Editing an antibody against a Serratia phosphoribosyltransferase family protein

The starting design is an antibody Fv, with heavy (HC) and light (LC) chains, modelled against a Serratia phosphoribosyltransferase family protein, possibly just one domain of it. Nothing here was measured: every structure and outcome is computed.

Target: MKLGAFLMPAHPRYRSCLFLNGVEPGDNVYIVDDLISTGGALVGLISAVRKAGAEVSGILCVVEKRNYGGARRVFEATGISVQSLIEVDVSGEHSVVVGVNY

Starting design: VH: QVQLVQSGAEVKKPGASVKLSCKASGYTFTNYVMHWVRQAPGQSLEWLGWIHPKYGLTQYSQKFQDRVTITRDTSARTSYMELSSLRSGDTAVYFCARNPQFLNPLIMYYWGKGTLVTVSS VL: DIQMTQSPDSLAVSLGERATINCKSSQSLLPSDLTRSTLAWYQQKPGQPPKVLIYWVSTRASGVPDRFSASGSGTDFTLTISSLQAADVAVYYCHQSLNMLSTFGQGTKVEIK

Backbone model:
Amino acid sequence: MKLGAFLMPAHPRYRSCLFLNGVEPGDNVYIVDDLISTGGALVGLISAVRKAGAEVSGILCVVEKRNYGGARRVFEATGISVQSLIEVDVSGEHSVVVGVNY
Amino acid sequence: QVQLVQSGAEVKKPGASVKLSCKASGYTFTNYVMHWVRQAPGQSLEWLGWIHPKYGLTQYSQKFQDRVTITRDTSARTSYMELSSLRSGDTAVYFCARNPQFLNPLIMYYWGKGTLVTVSS
Amino acid sequence: DIQMTQSPDSLAVSLGERATINCKSSQSLLPSDLTRSTLAWYQQKPGQPPKVLIYWVSTRASGVPDRFSASGSGTDFTLTISSLQAADVAVYYCHQSLNMLSTFGQGTKVEIK
């Protein structure tokens, strides 16, 4: 888990979204996820964090399906760059590592 | 440590183009947005545009969009800014700048030293 | 593009006194789904590139002394230097980056009176 991780105080009102439990107005949130594909879930999560009155400082994903274009979509929609440790291209039943960033 | 090394001073005639370079080191070039900003002598800062090197995506100031092109070469870890149809009002110091590692998106934290472009007849 | 207008254009303040710089945007910098604008303040000394002081309206960048503070919302923003020091003589710029398009204000020169 990277420093600047998601702040999650135990607060029942924020449990409606797993990553938003404990997000308070004025927080700086760093998102860590294991996989990004199309980016739709991350765009939605970032919107929810912003609506809770917080801001997203950055995003780390362990694996990026690069040819699915999700990181680009997240950047275009939110202005936030996704950092990915491993980039793969997925074609049918096969995945090929095309980048390592650690 | 992050370094942005900019190309040397240029002298150009009106109507010409100039292409400036900004070579990055000390970080993963493709992970961060690169901005270009200029400042005429004694004048305000003017933002020209940015490029995201991973995707080649750009956005330009409306004032400059017809004359500015920002590009990159990822293998050389270098961004380029080309300004065409130069006029005397384009005489300025041109800076490249990068966003901070953990801040989104458009805070210009690391700056090059700037490149002077002089446009004179 | 969003216009950023600073006031005053120049400001002379005695050492140890308060300096106040205002910045106004031509439209609101607070989209409906955000509580913080993308407003920042930069300091520039002669012969140097700019240095970010404050981002997200009021957050001080690392290493910036706490005599620098800022506030604002919507279209109206303020930078305050609570006790001016000689090292604070510089030009100060407000900057916005809403929708990933950046605009600087025209700058405010701060001098010792």

Numbering runs sequentially along each chain, and residues without HC or LC are the target's. HC Val33, HC Trp50, HC His52 and HC Leu57 gather around the helical Phe75. HC Lys54 forms salt bridges with Glu64 and Glu87, HC Phe102 rests on Tyr30, and LC Trp56 lies against Asn28 and Glu55. Each round edits the baseline, the best design so far.

Round 1 makes HC Asn104→Glu + HC Pro105→Ser + LC Met100→Lys + LC Leu101→Arg. HC Asn104 touches Ile80, the next two touch Gly79, and LC Leu101 has no steady partner. Is this variant worth synthesizing for tighter predicted binding? Probably not; modelled binding looks unchanged. HC Ser105 and LC Lys100 hydrogen-bond to the backbones of Gly79 and Glu76, but bonds to Gly53 and Asp27 disappear, perhaps cancelling the benefit. The baseline stays.

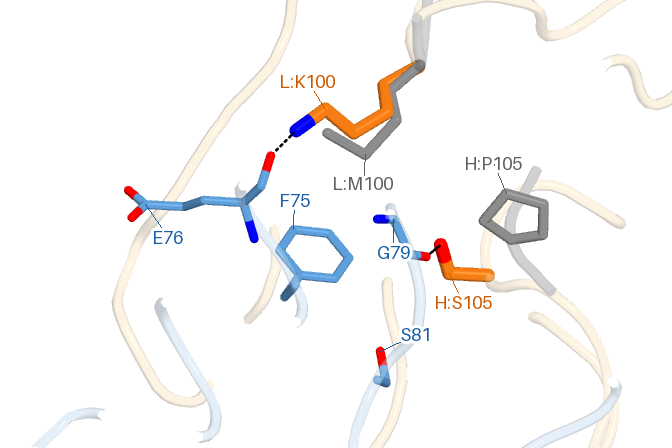
LC Met100→Lys + HC Pro105→Ser near Phe75, Glu76 and Gly79, with old side chains gray, new ones orange and target residues blue. Only one of the repeated predictions is pictured each time, with dashes for its possible hydrogen bonds; the description keeps to bonds found in a majority of the models.

Round 2 tries LC Thr35→Glu + LC Arg36→Tyr. The threonine hydrogen-bonds to the Gly53 backbone, and the arginine to Gly26, Asp27 and Asn28. Is this a gain or a loss? Seemingly a loss in predicted binding. No reliable pose emerges, so the cause is uncertain, though tyrosine could hardly replace arginine's several hydrogen-bond donors.

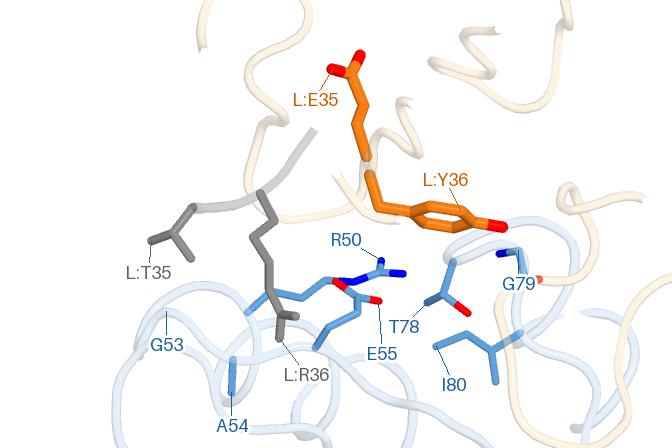
LC Arg36→Tyr + LC Thr35→Glu overlaid on the baseline pose, near Arg50, Gly53 and Glu55.

Round 3 brings HC Gln101→Asn + LC Thr35→Leu, replacing a residue that grazes Gln83 and the one bonded to Gly53. How would this change engagement with the target? Modelled engagement stays about the same. The pose shifts, with LC Leu35 meeting Thr78 and the same loop reaching Ser47, while contacts with Tyr30, Asp27 and Asn28 go. This looks like an even trade, and the baseline stands.

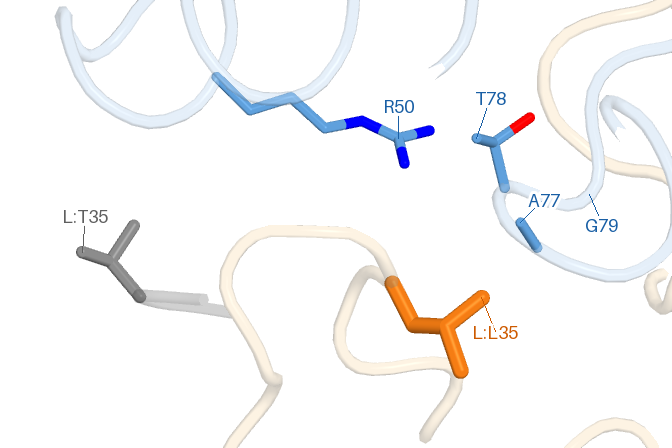
LC Thr35→Leu near Arg50 and Thr78, with the old binder overlaid on the new pose.

Round 4 combines HC Leu57→Arg + HC Phe102→Ile + HC Asn104→His + LC Thr35→Met. HC Leu57 lies across Arg72, Phe75 and Glu76; the others touch Tyr30, Ile80 and Gly53 respectively. Would this disrupt binding? Yes, severely, by prediction. The model finds no convincing placement. Arginine beside Arg72 could be repelled, but no single edit can be blamed.

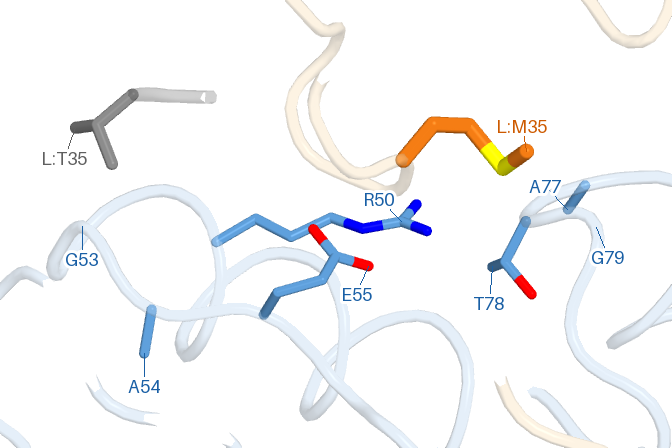
LC Thr35→Met superimposed on the baseline pose, near Arg50, Gly53 and Thr78.

Round 5 makes HC Asn31→Gly + HC Tyr55→His. The asparagine brushes Ser81 and Gln83, and the tyrosine rests on Ala71 and Arg72. Is this one worth making, judged by computed affinity? Yes, likely; it is predicted to bind better. The HC Gly31 backbone hydrogen-bonds to Gln83, and HC His55 adds Phe75 to its predecessor's contacts. Smaller residues may allow a closer approach. Both edits enter the baseline.

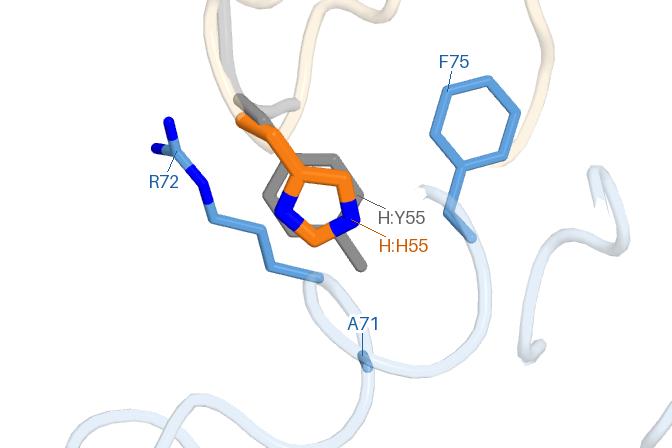
HC Tyr55→His beside Ala71, Arg72 and Phe75.

Round 6 tries HC Pro105→Ser + HC Leu106→Phe + LC Ser32→Asn + LC Met100→Lys. The proline skims Gly79 and Ile80, the methionine now touches Phe75 and Gly79, and the other two lack steady partners. Would you call this a gain or a loss? Seemingly a gain in predicted binding. HC Phe106 reaches Phe75 and Gly79, while LC Lys100 lies along Phe75 and Glu76 and bonds to the latter's backbone. HC Asn104 also gains a backbone-to-backbone bond with Ser57. Fuller burial of Phe75 is a plausible reason, though the credit cannot be divided. All four edits are carried forward.

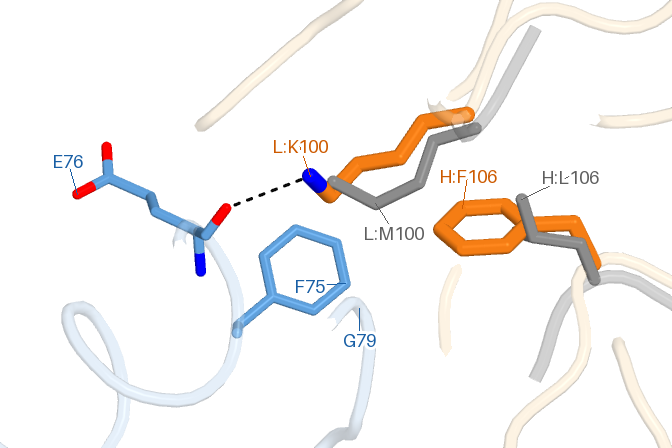
LC Met100→Lys + HC Leu106→Phe around Phe75, Glu76 and Gly79.

Round 7 introduces HC Gly31→Ala + LC Asp33→Val. The glycine bonds to Gln83, and the aspartate grazes Arg50. What happens to engagement? It weakens sharply in the model. LC Val33 meets Lys51, but HC Ala31 loses the Gln83 bond and LC Arg36 releases Asp27 and Asn28. Even a methyl group may hinder the backbone's approach, although the valine could share the blame.

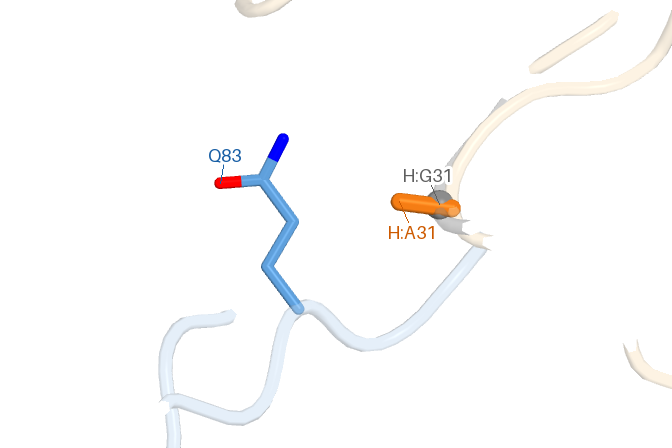
HC Gly31→Ala next to Gln83.

Round 8 combines HC Gly31→His + HC Trp50→Val + HC Lys54→Arg + LC Arg36→Leu. In order, the old residues engage Gln83, Phe75, the Glu64 and Glu87 pair, and the Gly26 to Asn28 stretch plus Glu55. Would binding be disrupted? Yes, predicted binding falls steeply. With no trustworthy pose and several contact sites altered at once, the cause remains unresolved.

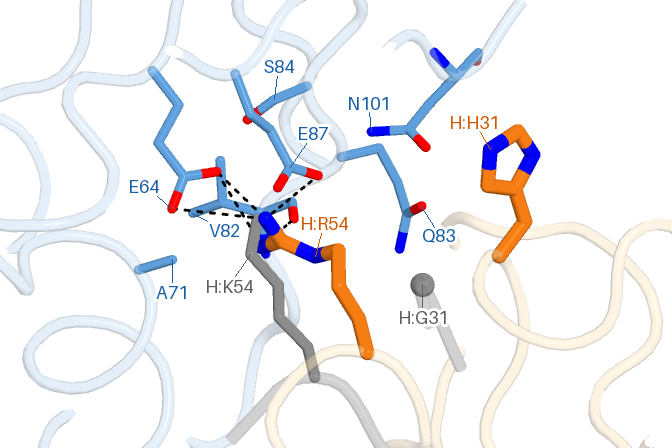
HC Lys54→Arg + HC Gly31→His near Glu64, Gln83 and Glu87.

Round 9 makes HC Phe106→Leu + LC Lys100→Leu. Both old residues touch Phe75; the phenylalanine also covers Gly79, and the lysine bonds to Glu76. Do the predictions make this worth synthesizing? No, it is expected to bind far worse. HC Leu106 has no steady contact and LC Leu100 only skims the surface, despite a new salt bridge from LC Asp33 to Lys51. Leucine seems to lack the ring's breadth and the lysine's reach and donor group.

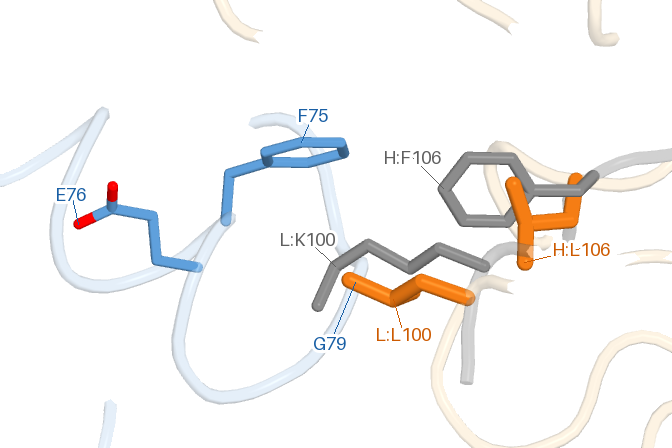
LC Lys100→Leu + HC Phe106→Leu beside Phe75, Glu76 and Gly79.

Round 10 tries HC Lys54→Asn + LC Lys100→Trp. One lysine pairs with Glu64 and Glu87, and the other engages Phe75 and Glu76. Is that a gain or a loss, in your view? Seemingly a large loss in predicted binding. The model cannot settle on a pose, but removing positive charges from beside glutamates is a reasonable suspect.

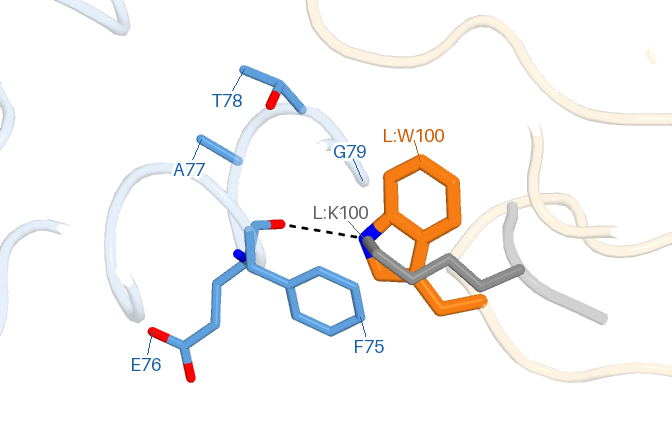
LC Lys100→Trp near Phe75, Glu76 and Gly79.

Round 11 brings HC Asn104→Pro + LC Lys100→Leu. The asparagine touches Ile80 and bonds through its backbone to Ser57, while the lysine holds Phe75 and Glu76. How would engagement change? It is expected to weaken. HC Pro104 touches Ser57 without bonding, perhaps because proline has no backbone NH. LC Leu100 keeps only Phe75, and HC Phe106 slips off that ring.

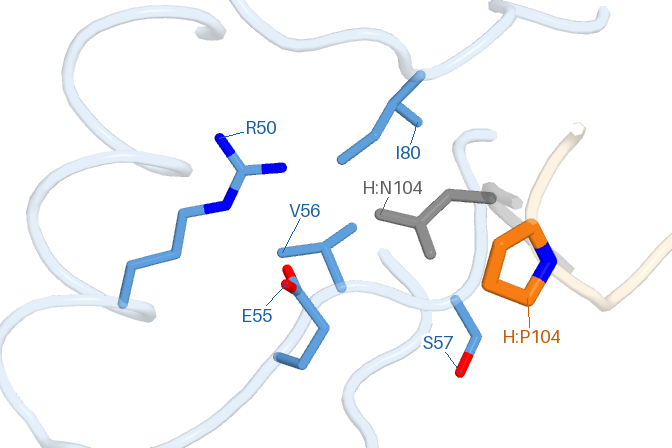
HC Asn104→Pro near Ser57 and Ile80.

Round 12 makes HC Tyr32→Asp + HC Phe102→His, replacing rings that rest on Gln83 and Tyr30 respectively. Would this disrupt binding? Yes, heavily, according to the model. HC Asp32 finds no steady partner, HC His102 merely brushes Ser57, and backbone bonds to Gln83 and Ser57 vanish. The smaller, more polar replacements probably leave too little packing.

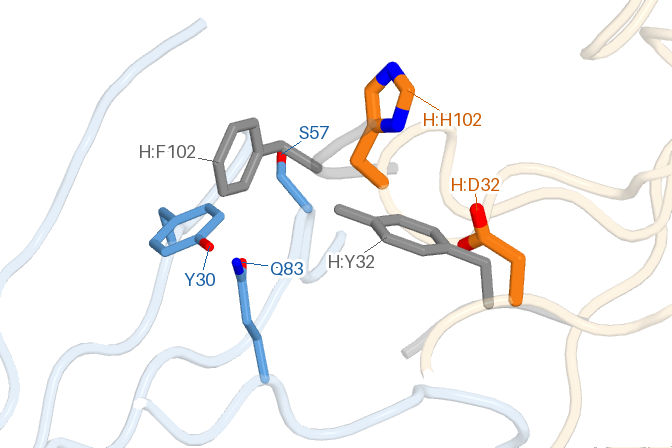
HC Phe102→His + HC Tyr32→Asp near Tyr30, Ser57 and Gln83.

Round 13 combines HC Gly31→Asn + HC His55→Tyr + HC Phe106→Leu + LC Lys100→Leu. The glycine bonds to Gln83, and the other three all touch Phe75. Does this merit synthesis if higher modelled affinity is the goal? No, it is predicted to bind much worse. HC Tyr55 and HC Leu106 miss Phe75, and the Gln83 and Glu76 bonds are gone. This supports the earlier gains as a group without separating them.

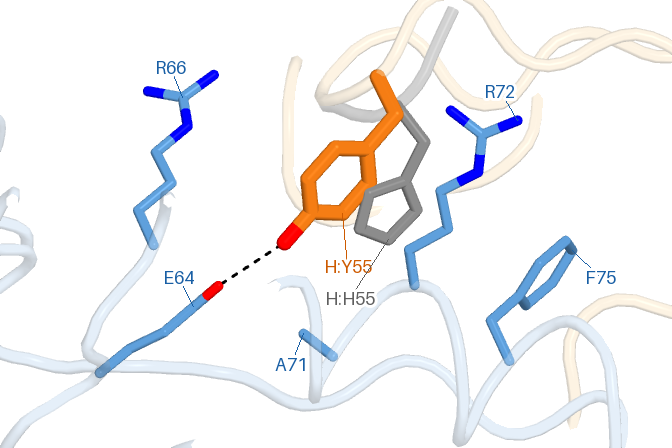
HC His55→Tyr beside Ala71, Arg72 and Phe75.

Round 14 tries HC Tyr32→Gly + LC Lys100→Pro. The tyrosine lies on Gln83, and the lysine on Phe75 and Glu76. Should we expect a gain or a loss? Seemingly a loss in modelled binding. The pose shifts, HC Gly32 just grazes Ser81, and LC Pro100 makes no lasting contact. Both are probably too short to fill the vacated space.

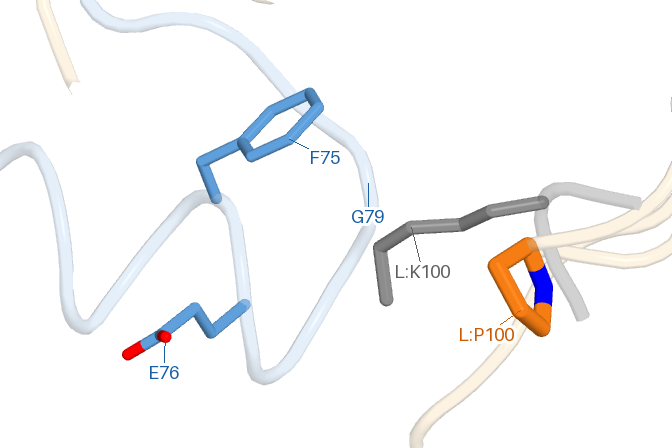
LC Lys100→Pro near Phe75, Glu76 and Gly79.

Round 15 introduces HC Thr28→Pro + HC Phe29→Ser. The threonine touches the target's Asn101, while the phenylalanine has no steady target contact. How does engagement respond? It strengthens in the prediction. The new residues scarcely touch the target, but the HC Thr30 backbone now bonds to Gln83 and HC Ser105 to Ser81, while HC Asn104 leaves Ile80. The benefit may come indirectly, from a reshaped loop. Both edits join the baseline.

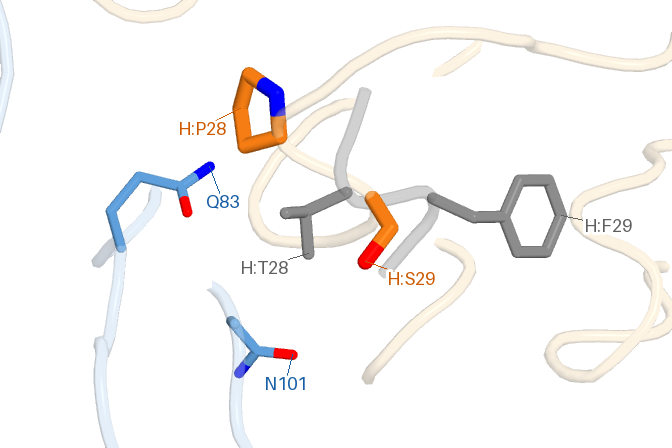
HC Thr28→Pro + HC Phe29→Ser near target Gln83 and Asn101.

Round 16 makes HC Thr30→Arg + HC Asn104→Glu. The old residues bond through their backbones to Gln83 and Ser57 respectively. Would binding be disrupted? Yes, it is predicted to suffer. HC Arg30 pairs with Glu87 and HC Glu104 with Arg50, but both backbone bonds go, and the glutamate sits near the like-charged Glu55. The salt bridges apparently fail to repay those costs.

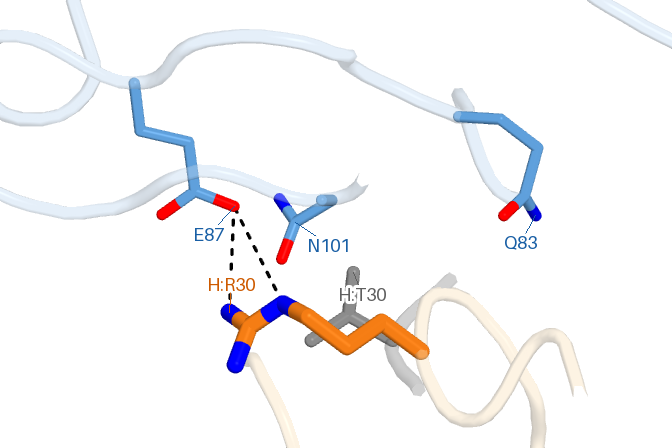
HC Thr30→Arg near target Gln83, Glu87 and Asn101.

Round 17 tries HC Tyr27→Thr + HC Asn104→Glu. The tyrosine has no steady target partner, and the asparagine bonds to Ser57. Is this worth making for tighter predicted binding? No, it is expected to bind worse. HC Glu104 only brushes Arg50, Ser57 and Gly79, and the backbone bonds to Ser57 and Gln83 are lost. The same glutamate appeared without net harm in round 1, perhaps because there was then no Ser57 bond to lose.

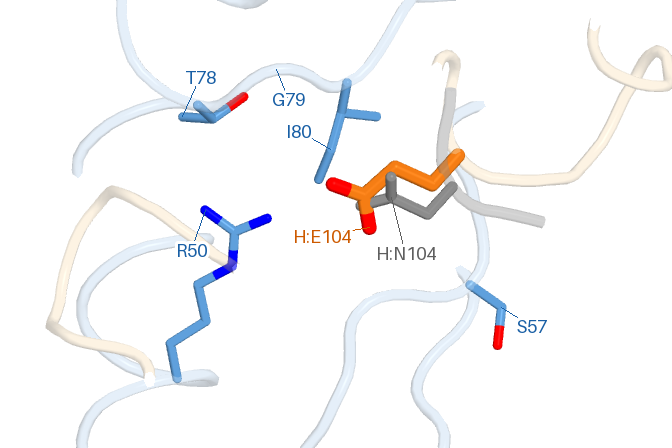
HC Asn104→Glu near Arg50, Ser57 and Gly79.

The best design is the round 15 baseline, which carries the edits of rounds 5, 6 and 15. It is predicted to bind far better than the start, with moderate confidence in the modelled interface.

Final design: VH: QVQLVQSGAEVKKPGASVKLSCKASGYPSTGYVMHWVRQAPGQSLEWLGWIHPKHGLTQYSQKFQDRVTITRDTSARTSYMELSSLRSGDTAVYFCARNPQFLNSFIMYYWGKGTLVTVSS VL: DIQMTQSPDSLAVSLGERATINCKSSQSLLPNDLTRSTLAWYQQKPGQPPKVLIYWVSTRASGVPDRFSASGSGTDFTLTISSLQAADVAVYYCHQSLNKLSTFGQGTKVEIK

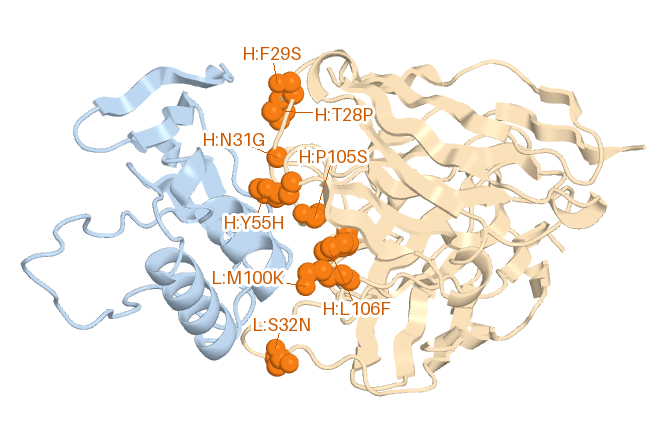
The whole final complex, with the target pale blue, the binder pale orange and side chains that differ from the start as orange spheres.

The predictions favor enclosing Phe75 with hydrophobic and aromatic side chains: HC Val33, HC Trp50, HC His52, HC Leu57 and HC Phe106, with a compact HC His55 against Ala71 and Arg72. They favor lysine at HC 54 for Glu64 and Glu87, and at LC 100 for Phe75 and the Glu76 backbone. HC Phe102 and LC Trp56 supply broad rings for Tyr30 and the Glu55 to Ser57 stretch.

They also favor close polar contacts: backbone bonds from HC Thr30 to Gln83 and HC Asn104 to Ser57, and bonds from HC His52 and HC Ser105 to Ser81, with glycine at HC 31 apparently helping its loop fit. They argue against shrinking the contacting rings at HC 32, 102 and 106, replacing either lysine, or trading backbone bonds for salt bridges. Since every round changed several residues together, each single-position preference remains an inference.